# Minibinder mutants against a bacterial deaminase-reductase protein

The target is a bacterial bifunctional deaminase-reductase C-terminal domain-containing protein from Bacilli.

Target sequence: MNKPYRVICHMGMSIDGRVAGAFLGSQQFGPYGKAYEETLQAYASDNWICGRVTFEEHITFGNKADLSAYPEEAIPGEDYLHPAAFSSYAIAVDPEGKLGWQTNVIGDEYPERKGDHIVAILSEAVSDRHLAHLREIGVSYLFAGESKPLSMKVALDKLHKHFGIETFMLLGGGFVNGAFASEGLVDEISLIIAPLVEGVSNSVSLFEYGNSLDQSIRQFRLDKFERIGPDGIRLTYLSNRDA

Starting binder sequence: MSEVIVKVYKDGDPDDLDDDGELLETIPFLDEEDKKNIIGVAAWFVPFGDKVLVRVNIGDKKKNKVRVVSFLIPEEEVKEILKEKGYVELDVKI

Modelled complex:
Amino acid sequence: MNKPYRVICHMGMSIDGRVAGAFLGSQQFGPYGKAYEETLQAYASDNWICGRVTFEEHITFGNKADLSAYPEEAIPGEDYLHPAAFSSYAIAVDPEGKLGWQTNVIGDEYPERKGDHIVAILSEAVSDRHLAHLREIGVSYLFAGESKPLSMKVALDKLHKHFGIETFMLLGGGFVNGAFASEGLVDEISLIIAPLVEGVSNSVSLFEYGNSLDQSIRQFRLDKFERIGPDGIRLTYLSNRDA
Amino acid sequence: MSEVIVKVYKDGDPDDLDDDGELLETIPFLDEEDKKNIIGVAAWFVPFGDKVLVRVNIGDKKKNKVRVVSFLIPEEEVKEILKEKGYVELDVKI
Repeated sequence: MNKPYRVICHMGMSIDGRVAGAFLGSQQFGPYGKAYEETLQAYASDNWICGRVTFEEHITFGNKADLSAYPEEAIPGEDYLHPAAFSSYAIAVDPEGKLGWQTNVIGDEYPERKGDHIVAILSEAVSDRHLAHLREIGVSYLFAGESKPLSMKVALDKLHKHFGIETFMLLGGGFVNGAFASEGLVDEISLIIAPLVEGVSNSVSLFEYGNSLDQSIRQFRLDKFERIGPDGIRLTYLSNRDA
Repeated sequence: MSEVIVKVYKDGDPDDLDDDGELLETIPFLDEEDKKNIIGVAAWFVPFGDKVLVRVNIGDKKKNKVRVVSFLIPEEEVKEILKEKGYVELDVKI
């Protein structure tokens, strides 16, 4: 069955498969960070998905919403859509409602994405106080399950239905990448491999299935590979799913 | 020649321009001992429409984390700065 949308996982990584950590700040990473961004721009997609930790570390900087300002009153158990129209979306997979949003669009903290409307993917277990907060600031939210683990397929179907999104850039980290891959939802894998070894035990790898219900091995077909500079590699893999 | 010089400050208030904190390093002139023990920094330029995206990655070697800071600067402004100084200077507070 063909989906009405495409999921492209685009990541920079070390030789040992790591996608997070201090090595991304090493001076030797610079040419590959540049290649990562140039490749991302070439996809020309306005819509991106990251996991809770990635947003917390790079966008919200650990901010916590003050939920004590909201009464414990029932909020309708339905998806919430901001009434304004947007052309681009920052999608956060946040099953437990841990992100402390203060605005409903990406701001100056990530200026190349400034103005992207924030959409939270939640479980139904998120508190009514958190939902009240999101409604007050105008963050759209979609339920994708009663509890963890969420259905990434339900999330994508709703995002497509409500916002007309046909291309999703899945930009990490490894656990959210793994959630999509475990459901067989990743259509294309785009990799920048920097010629670096991180060597840190327990660092997050490109795809982490974690506690996902489906632990199936997913097979891909090599589409393109090319050298980047003297020692780096760009690779593109396509899903074997052509149903 | 480096095209970006990054000044990294510790314990400053990123929301208060008058509270810079303690200067930790100026890239590319970080000595090798500091690189081993504190943080690493990488920076690069990417064209972005009529602007230049300047991406700065700051590595915290002790916590094994990276902070990413981005700047969009009009292309003509970057060209003028590089013509006059040979580098772009960016202040990053951590």

Nothing here was measured in an experiment: all structures and binding effects are computational predictions.

## Around target P111 and E112

With the starting binder as the template, what does L to Q at position 72 do? Binder L72, on strand 5, rests against target P111.

Result: The mutation is predicted to be severely damaging, and the template stays. No reliable bound structure emerges. The proline ring probably suits a nonpolar partner of leucine's shape better than a polar amide.

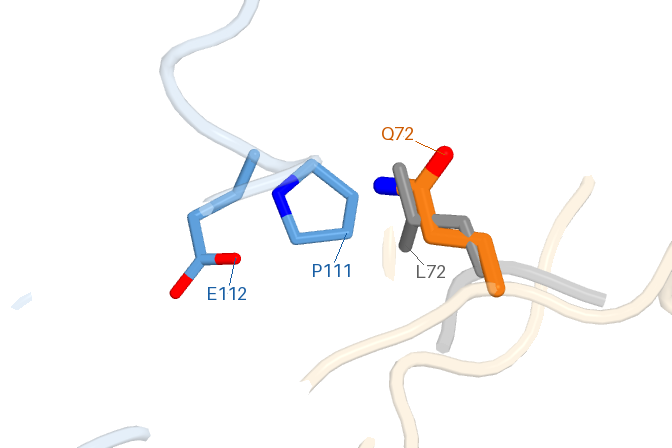
L to Q at position 72 beside target P111 and E112, with the old side chain gray, the new one orange and target residues blue. Only one of the repeated predictions is pictured each time, with dashes for its possible hydrogen bonds; the text follows the consensus of the predictions, so the two can differ.

How does F to V at position 48 fare? The binder's F48 ring, on strand 3, lies against target E112.

Result: This mutant ranks better and becomes the template. V48 touches target Q41 instead of E112, and the backbone of binder P47 loses its hydrogen bond to Q41. These contact changes do not readily explain the gain.

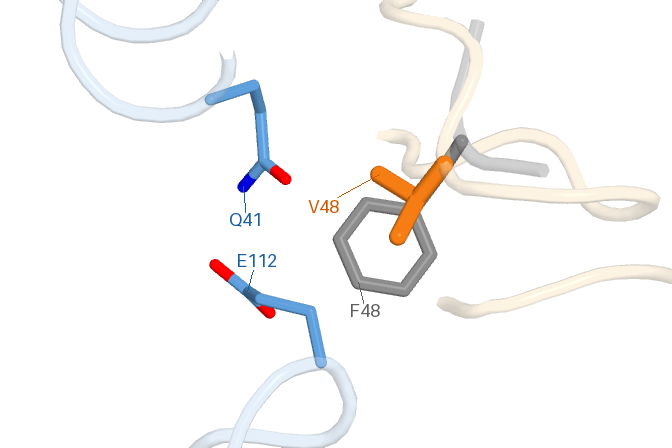
F to V at position 48, with target Q41 and E112.

What happens with L to Q at position 53 plus N to W at position 64? Binder L53, on strand 4, contacts target E37 and E112, while loop residue N64 hydrogen-bonds to the backbone of target A22.

Result: The pair scores far below the template and is dropped. The binder cannot be placed with confidence. Glutamine may fit poorly against the glutamates' carbon chains, or tryptophan may crowd the loop and break its hydrogen bond; the effects cannot be separated.

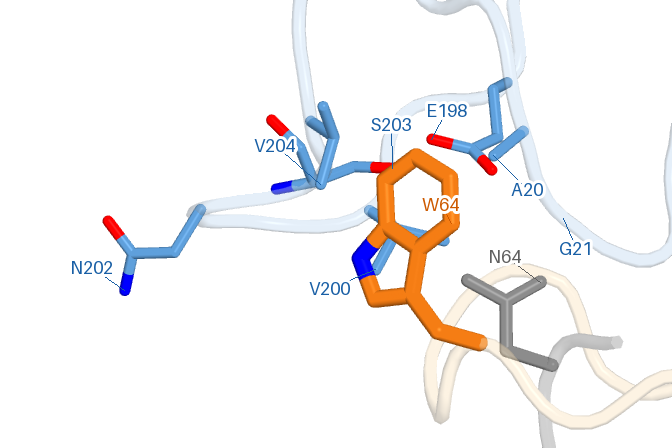
N to W at position 64, overlaid on the template's pose near target A20, G21, E198 and V200.

## Binder loops and neighbouring strands

What is the effect of L to Y at position 23? L23 sits in a binder loop and makes no consistent contact with the target.

Result: The mutant ranks far worse and is not kept. Its position on the target is uncertain. With no direct contact to lose at position 23, the interface offers no explanation.

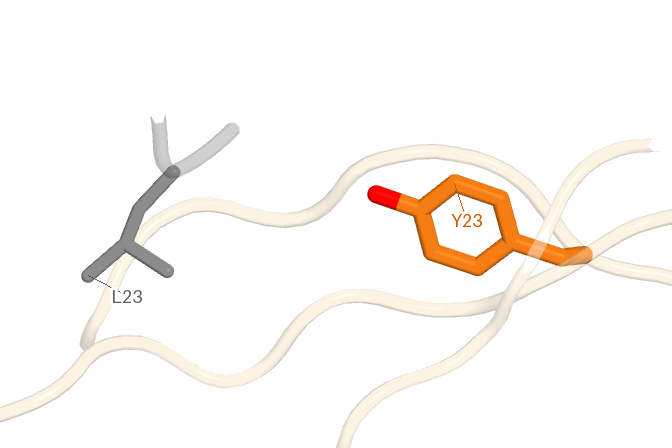
L to Y at position 23, overlaid on the template's pose, with no target residue close enough to draw.

What follows from V to H at position 46 together with N to F at position 64? In this template, binder V46 on strand 3 touches target E37 and E38, and N64 bonds to the target's A22 backbone.

Result: The combination is predicted to impair binding greatly, so the template stands. There is no dependable model of the complex. Phenylalanine cannot form asparagine's side-chain hydrogen bonds, and histidine is bulkier and less suited to a strand than valine, so either could be responsible.

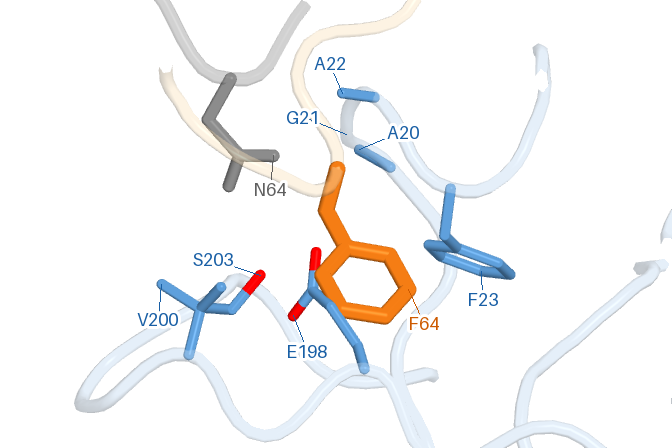
N to F at position 64, superimposed on the template's pose near target G21, A22, E198 and V200.

How does the binder respond to I to T at position 58 and R to K at position 67? Its I58, on strand 4, only grazes target G25, and R67, on strand 5, has no persistent target contact.

Result: It ranks far worse, with no convincing bound arrangement, and neither mutation is retained. The sparse contacts do not account for this. One possibility is that the smaller, polar threonine disturbs the binder's own packing.

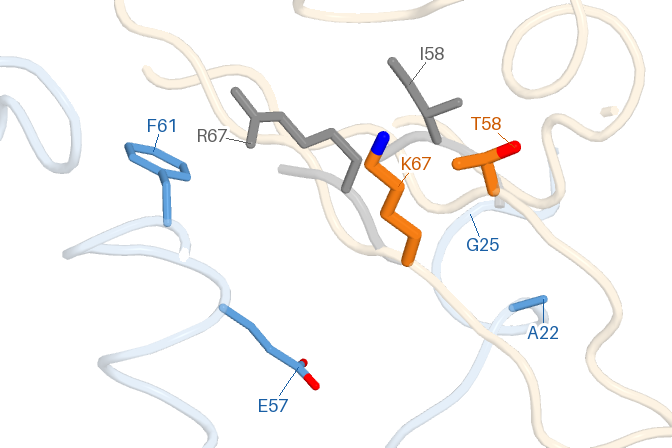
I to T at position 58 and R to K at position 67, overlaid on the template's pose with target A22, G25, E57 and F61.

What do N to I at position 64 and V to S at position 66 do together? Binder N64 hydrogen-bonds to target A22, and V66, on strand 5, sits against target L24.

Result: They are predicted to diminish binding sharply and are discarded. The new contacts cannot be read reliably. Isoleucine removes a hydrogen-bonding group and serine removes nonpolar surface, so each plausibly mismatches its partner.

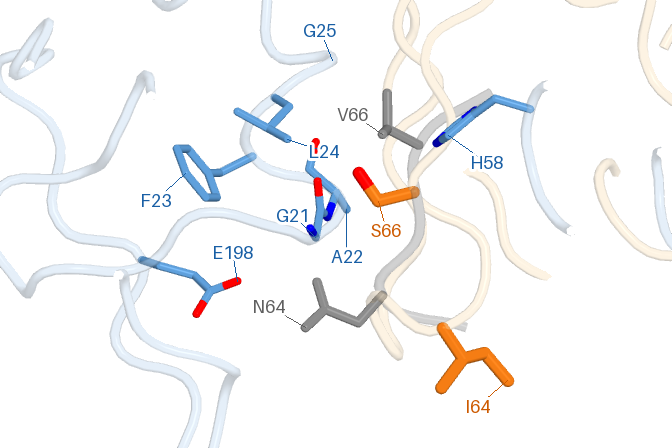
N to I at position 64 and V to S at position 66, placed on the template's pose near target A22, L24 and H58.

What about G to Q at position 40 with L to F at position 72? Binder G40, on strand 3, brushes target G25, and L72 contacts target P111.

Result: The mutant scores far below the template, which is retained. No trustworthy placement is found. Both side chains grow, so crowding is a reasonable guess, though it cannot be assigned to either site.

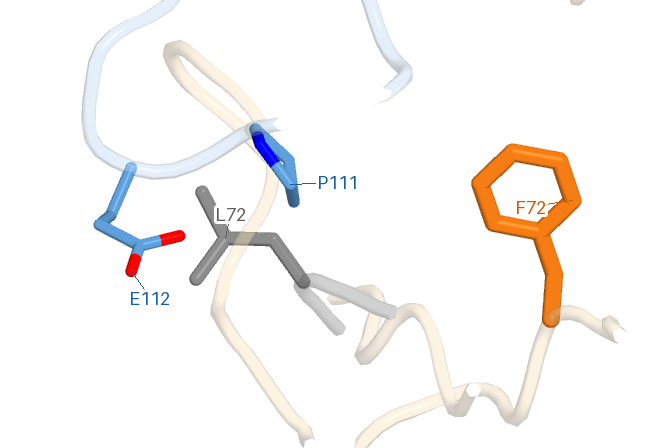
L to F at position 72, overlaid on the template's pose beside target P111 and E112.

How does E to A at position 25 compare? Binder E25 lies on strand 2, without a regular partner on the target.

Result: The mutation is predicted to be tolerated, ranking about level with the template, and is not carried forward. Alanine also makes no lasting contact, which suggests that this charge matters little to the interface.

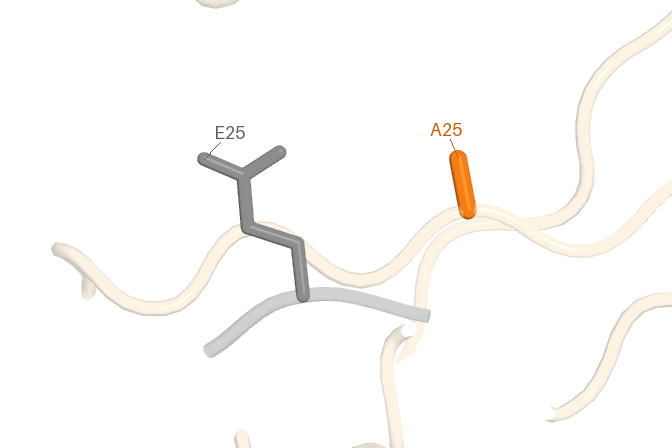
E to A at position 25, with the template laid onto the mutant's pose and no target residue near enough to show.

## Along the target surface from L24 to E38

What comes of A to I at position 42 plus W to Q at position 44, both on strand 3? Binder A42 nestles against target G25, and their backbones share a hydrogen bond. Binder W44 covers target F29, G30, G33 and K34 and hydrogen-bonds to the G33 backbone.

Result: The pair is predicted to be highly damaging and is set aside, with no credible complex to inspect. Glycines leave a shallow surface on a helix that a broad ring can cover. Glutamine probably cannot fill that role, and isoleucine may obstruct the backbone pairing, but neither is tested alone.

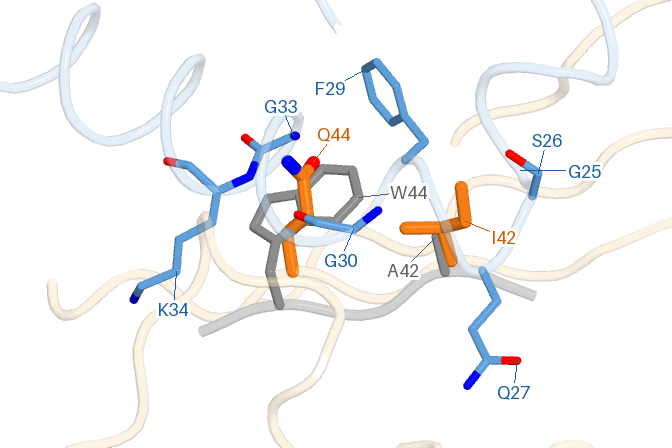
A to I at position 42 and W to Q at position 44, overlaid on the template's pose with target G25, F29, G30, G33 and K34.

What does V to Q at position 66 change? Binder V66 makes a nonpolar contact with target L24.

Result: The mutant ranks worse, and valine stays. Q66 touches L24 and also reaches target H58. Binder V46 gains contact with target K34, while binder N57 loses its packing against L24. The surface around L24 may favor a compact nonpolar group over a longer polar one.

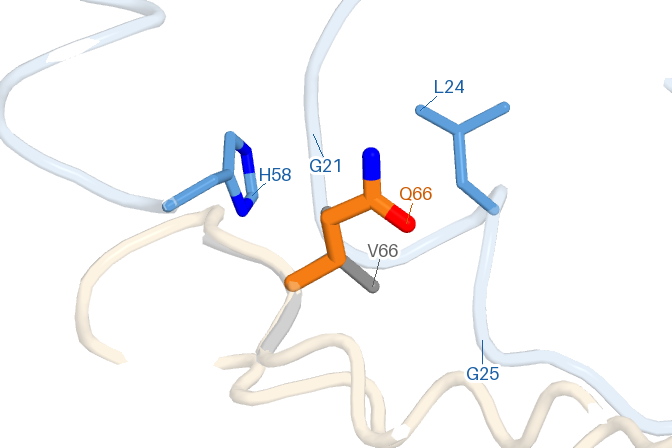
V to Q at position 66, with target G21, L24, G25 and H58.

How does G to S at position 40 rank? Binder G40 makes only glancing contact with target G25.

Result: It scores about the same as the template and is not adopted. S40 hydrogen-bonds to the G25 backbone and binder V46 meets target K34, but binder I39 loses contact with target A22. The gains and the loss may cancel.

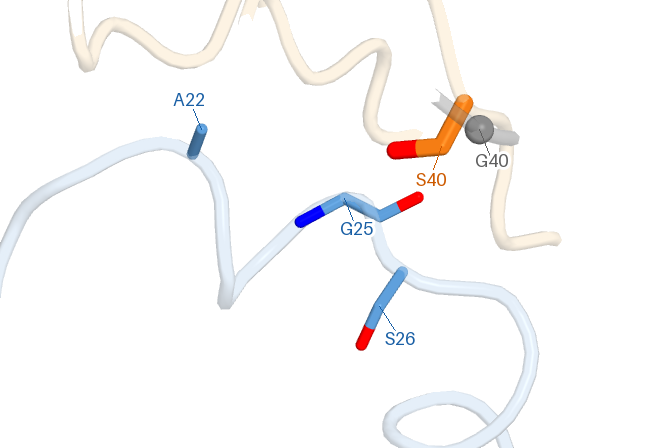
G to S at position 40, with target A22, G25 and S26.

What happens when V to E at position 46 joins V to L at position 68? Binder V46 lies against target E37 and E38, and V68, on strand 5, just reaches target H58.

Result: These mutations are predicted to impair binding severely, and the template is unchanged. The bound geometry is uncertain. Repulsion between the new glutamate and the two target glutamates is a likely cause, although leucine may contribute.

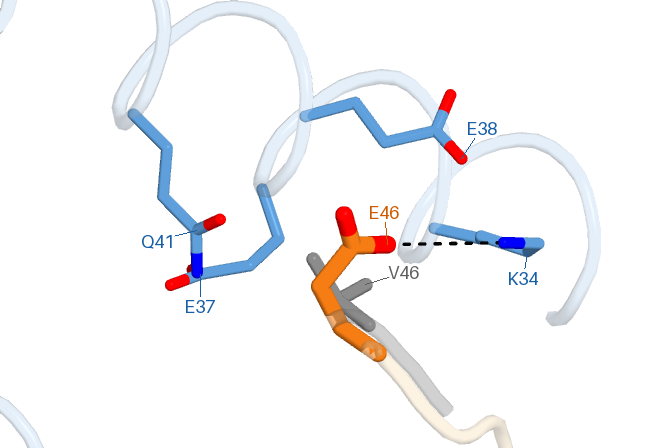
V to E at position 46, with target K34, E37, E38 and Q41.

What is the effect of L to R at position 53? Binder L53 touches two acidic target residues, E37 and E112.

Result: The mutant ranks far worse, so leucine remains. No well-defined complex is predicted. Binder R55 already forms salt bridges with both glutamates in the starting design, and a second arginine may crowd it. A need for nonpolar packing here would also fit the earlier mutant carrying Q53.

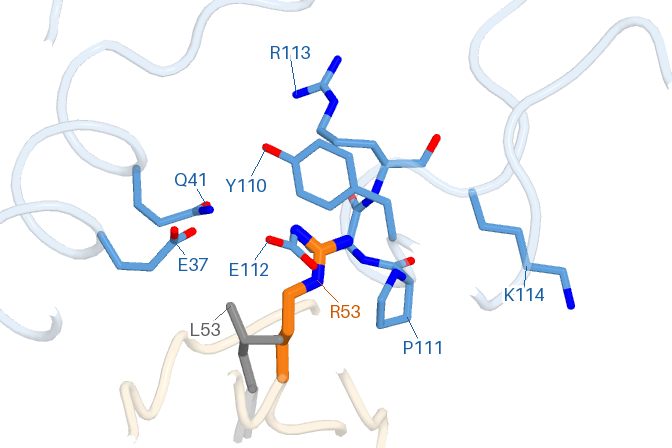
L to R at position 53, overlaid on the template's pose near target E37, Q41, Y110 and E112.

## Across the binder's sheet and its rim

How do V to I at position 68 and V to R at position 69 fare? On binder strand 5, V68 skims target H58 and V69 has no stable target contact.

Result: The pair is predicted to boost binding and becomes the template. I68 now settles against H58, and R69 lies against target F61. Isoleucine's extra carbon may close a gap, while arginine's long side chain suits an aromatic neighbour. Either or both could supply the gain.

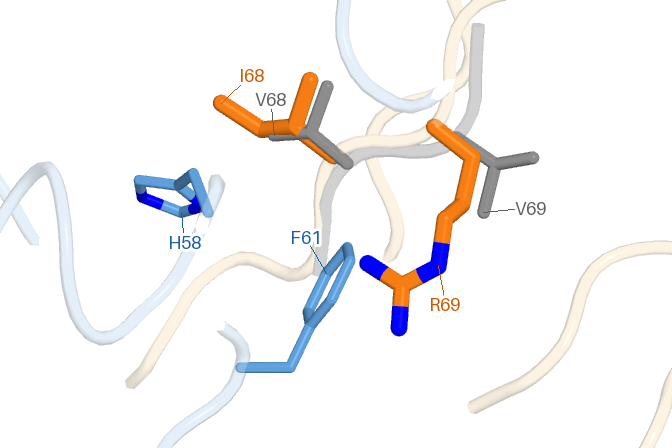
V to I at position 68 and V to R at position 69, with target H58 and F61.

What do W to Y at position 44 and V to W at position 66 bring? Binder W44 spans target F29, G30, G33 and K34, and V66 contacts target L24.

Result: This mutant scores far below the template and is dropped. Y44 keeps the other partners but loses F29. W66 touches target A20, L24 and H58, while binder K65 loses its packing against target E57. The smaller ring at 44 may cover too little, or the larger residue at 66 may displace its neighbours.

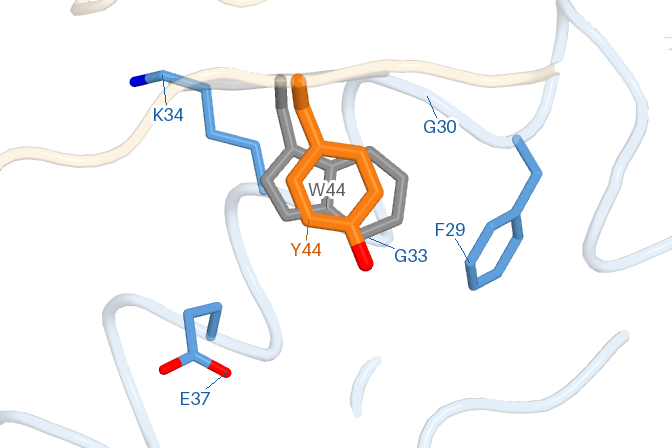
W to Y at position 44, with target F29, G30, G33, K34 and E37.

How does L to Y at position 23 behave in the template carrying I68 and R69? Binder L23 still has no consistent target contact.

Result: Here it is predicted to be tolerated, ranking about the same, and the template stays. Y23 finds no regular partner either. The contrast with its earlier large loss suggests dependence on the surrounding sequence or variability in the prediction.

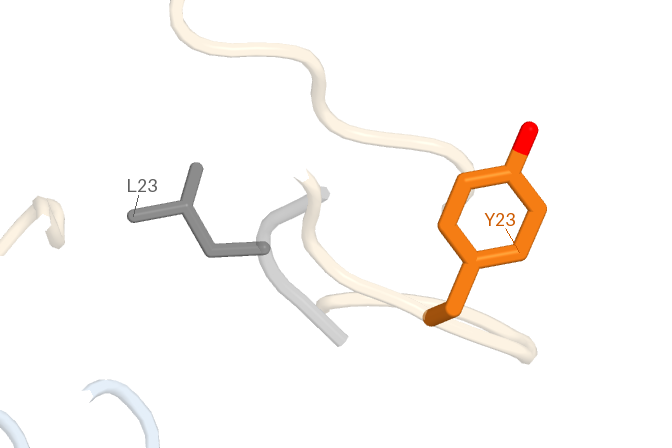
L to Y at position 23, with the template laid onto the mutant's pose and no target residue within drawing range.

What follows from V to F at position 48 together with D to L at position 60? Binder V48 now only brushes target Q41, and D60, on strand 4, grazes target A22.

Result: The combination is predicted to be advantageous and becomes the template. F48 touches both target Q41 and E112, while L60 remains at the fringe of A22. Binder M1 gains contact with target F61, the binder's L23 backbone hydrogen-bonds to target Q27, and binder W44 bonds to the target's G33 backbone. Binder V46 loses contact with target E38.

The ring's wider reach may help, as may removing the charge at 60. Since valine ranks above phenylalanine at 48 in the starting binder, the gain cannot simply be credited to the ring.

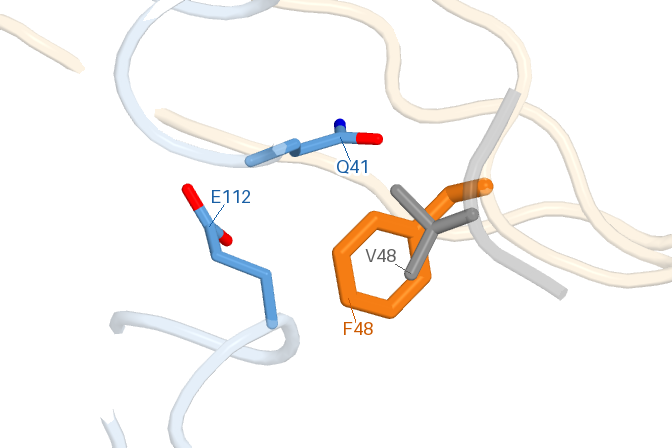
V to F at position 48, with target Q41 and E112.

## The whole interface

The best design ranks far better than the start. It carries D to L at position 60, V to I at position 68 and V to R at position 69, with position 48 back at phenylalanine, and its interface is modelled with confidence.

Best binder sequence: MSEVIVKVYKDGDPDDLDDDGELLETIPFLDEEDKKNIIGVAAWFVPFGDKVLVRVNIGLKKKNKVRIRSFLIPEEEVKEILKEKGYVELDVKI

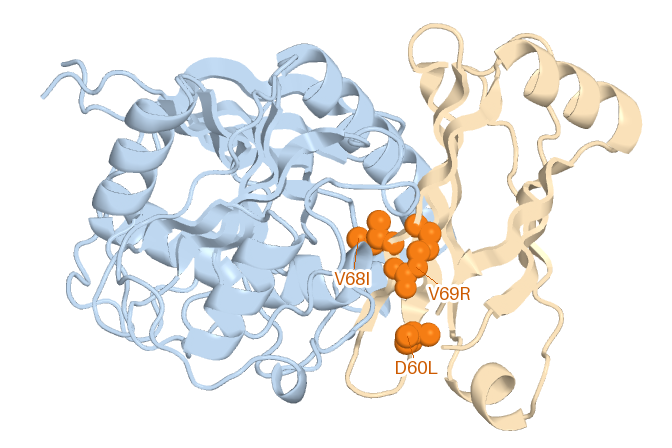
The whole final complex, with the target pale blue, the binder pale orange and side chains that differ from the start as orange spheres.

The predictions favor a binder whose strand 3 pairs with the backbone of target G25 through V41 and A42, and lays a broad tryptophan at 44 across target F29, G30, G33 and K34. At the acidic patch of target E37 and E112, they favor nonpolar V46 and L53, with R55 supplying the salt bridges. Position 48 accepts valine or phenylalanine, depending on context.

Elsewhere, the favored binder has a hydrogen-bonding asparagine at 64 for target A22 and E198, a compact valine at 66 for target L24, and a leucine at 72 for target P111. Binder I68 and R69, favored as a pair, cover target H58 and F61, beside a salt bridge from binder K65 to target E57.

Single mutations argue against arginine at 53 and glutamine at 66 or 72. Paired mutations warn, less specifically, against shrinking W44, placing glutamate or histidine at 46, and making 64 large and hydrophobic. Reaching extra target residues is not enough: the predictions favor added contact that leaves these central matches intact.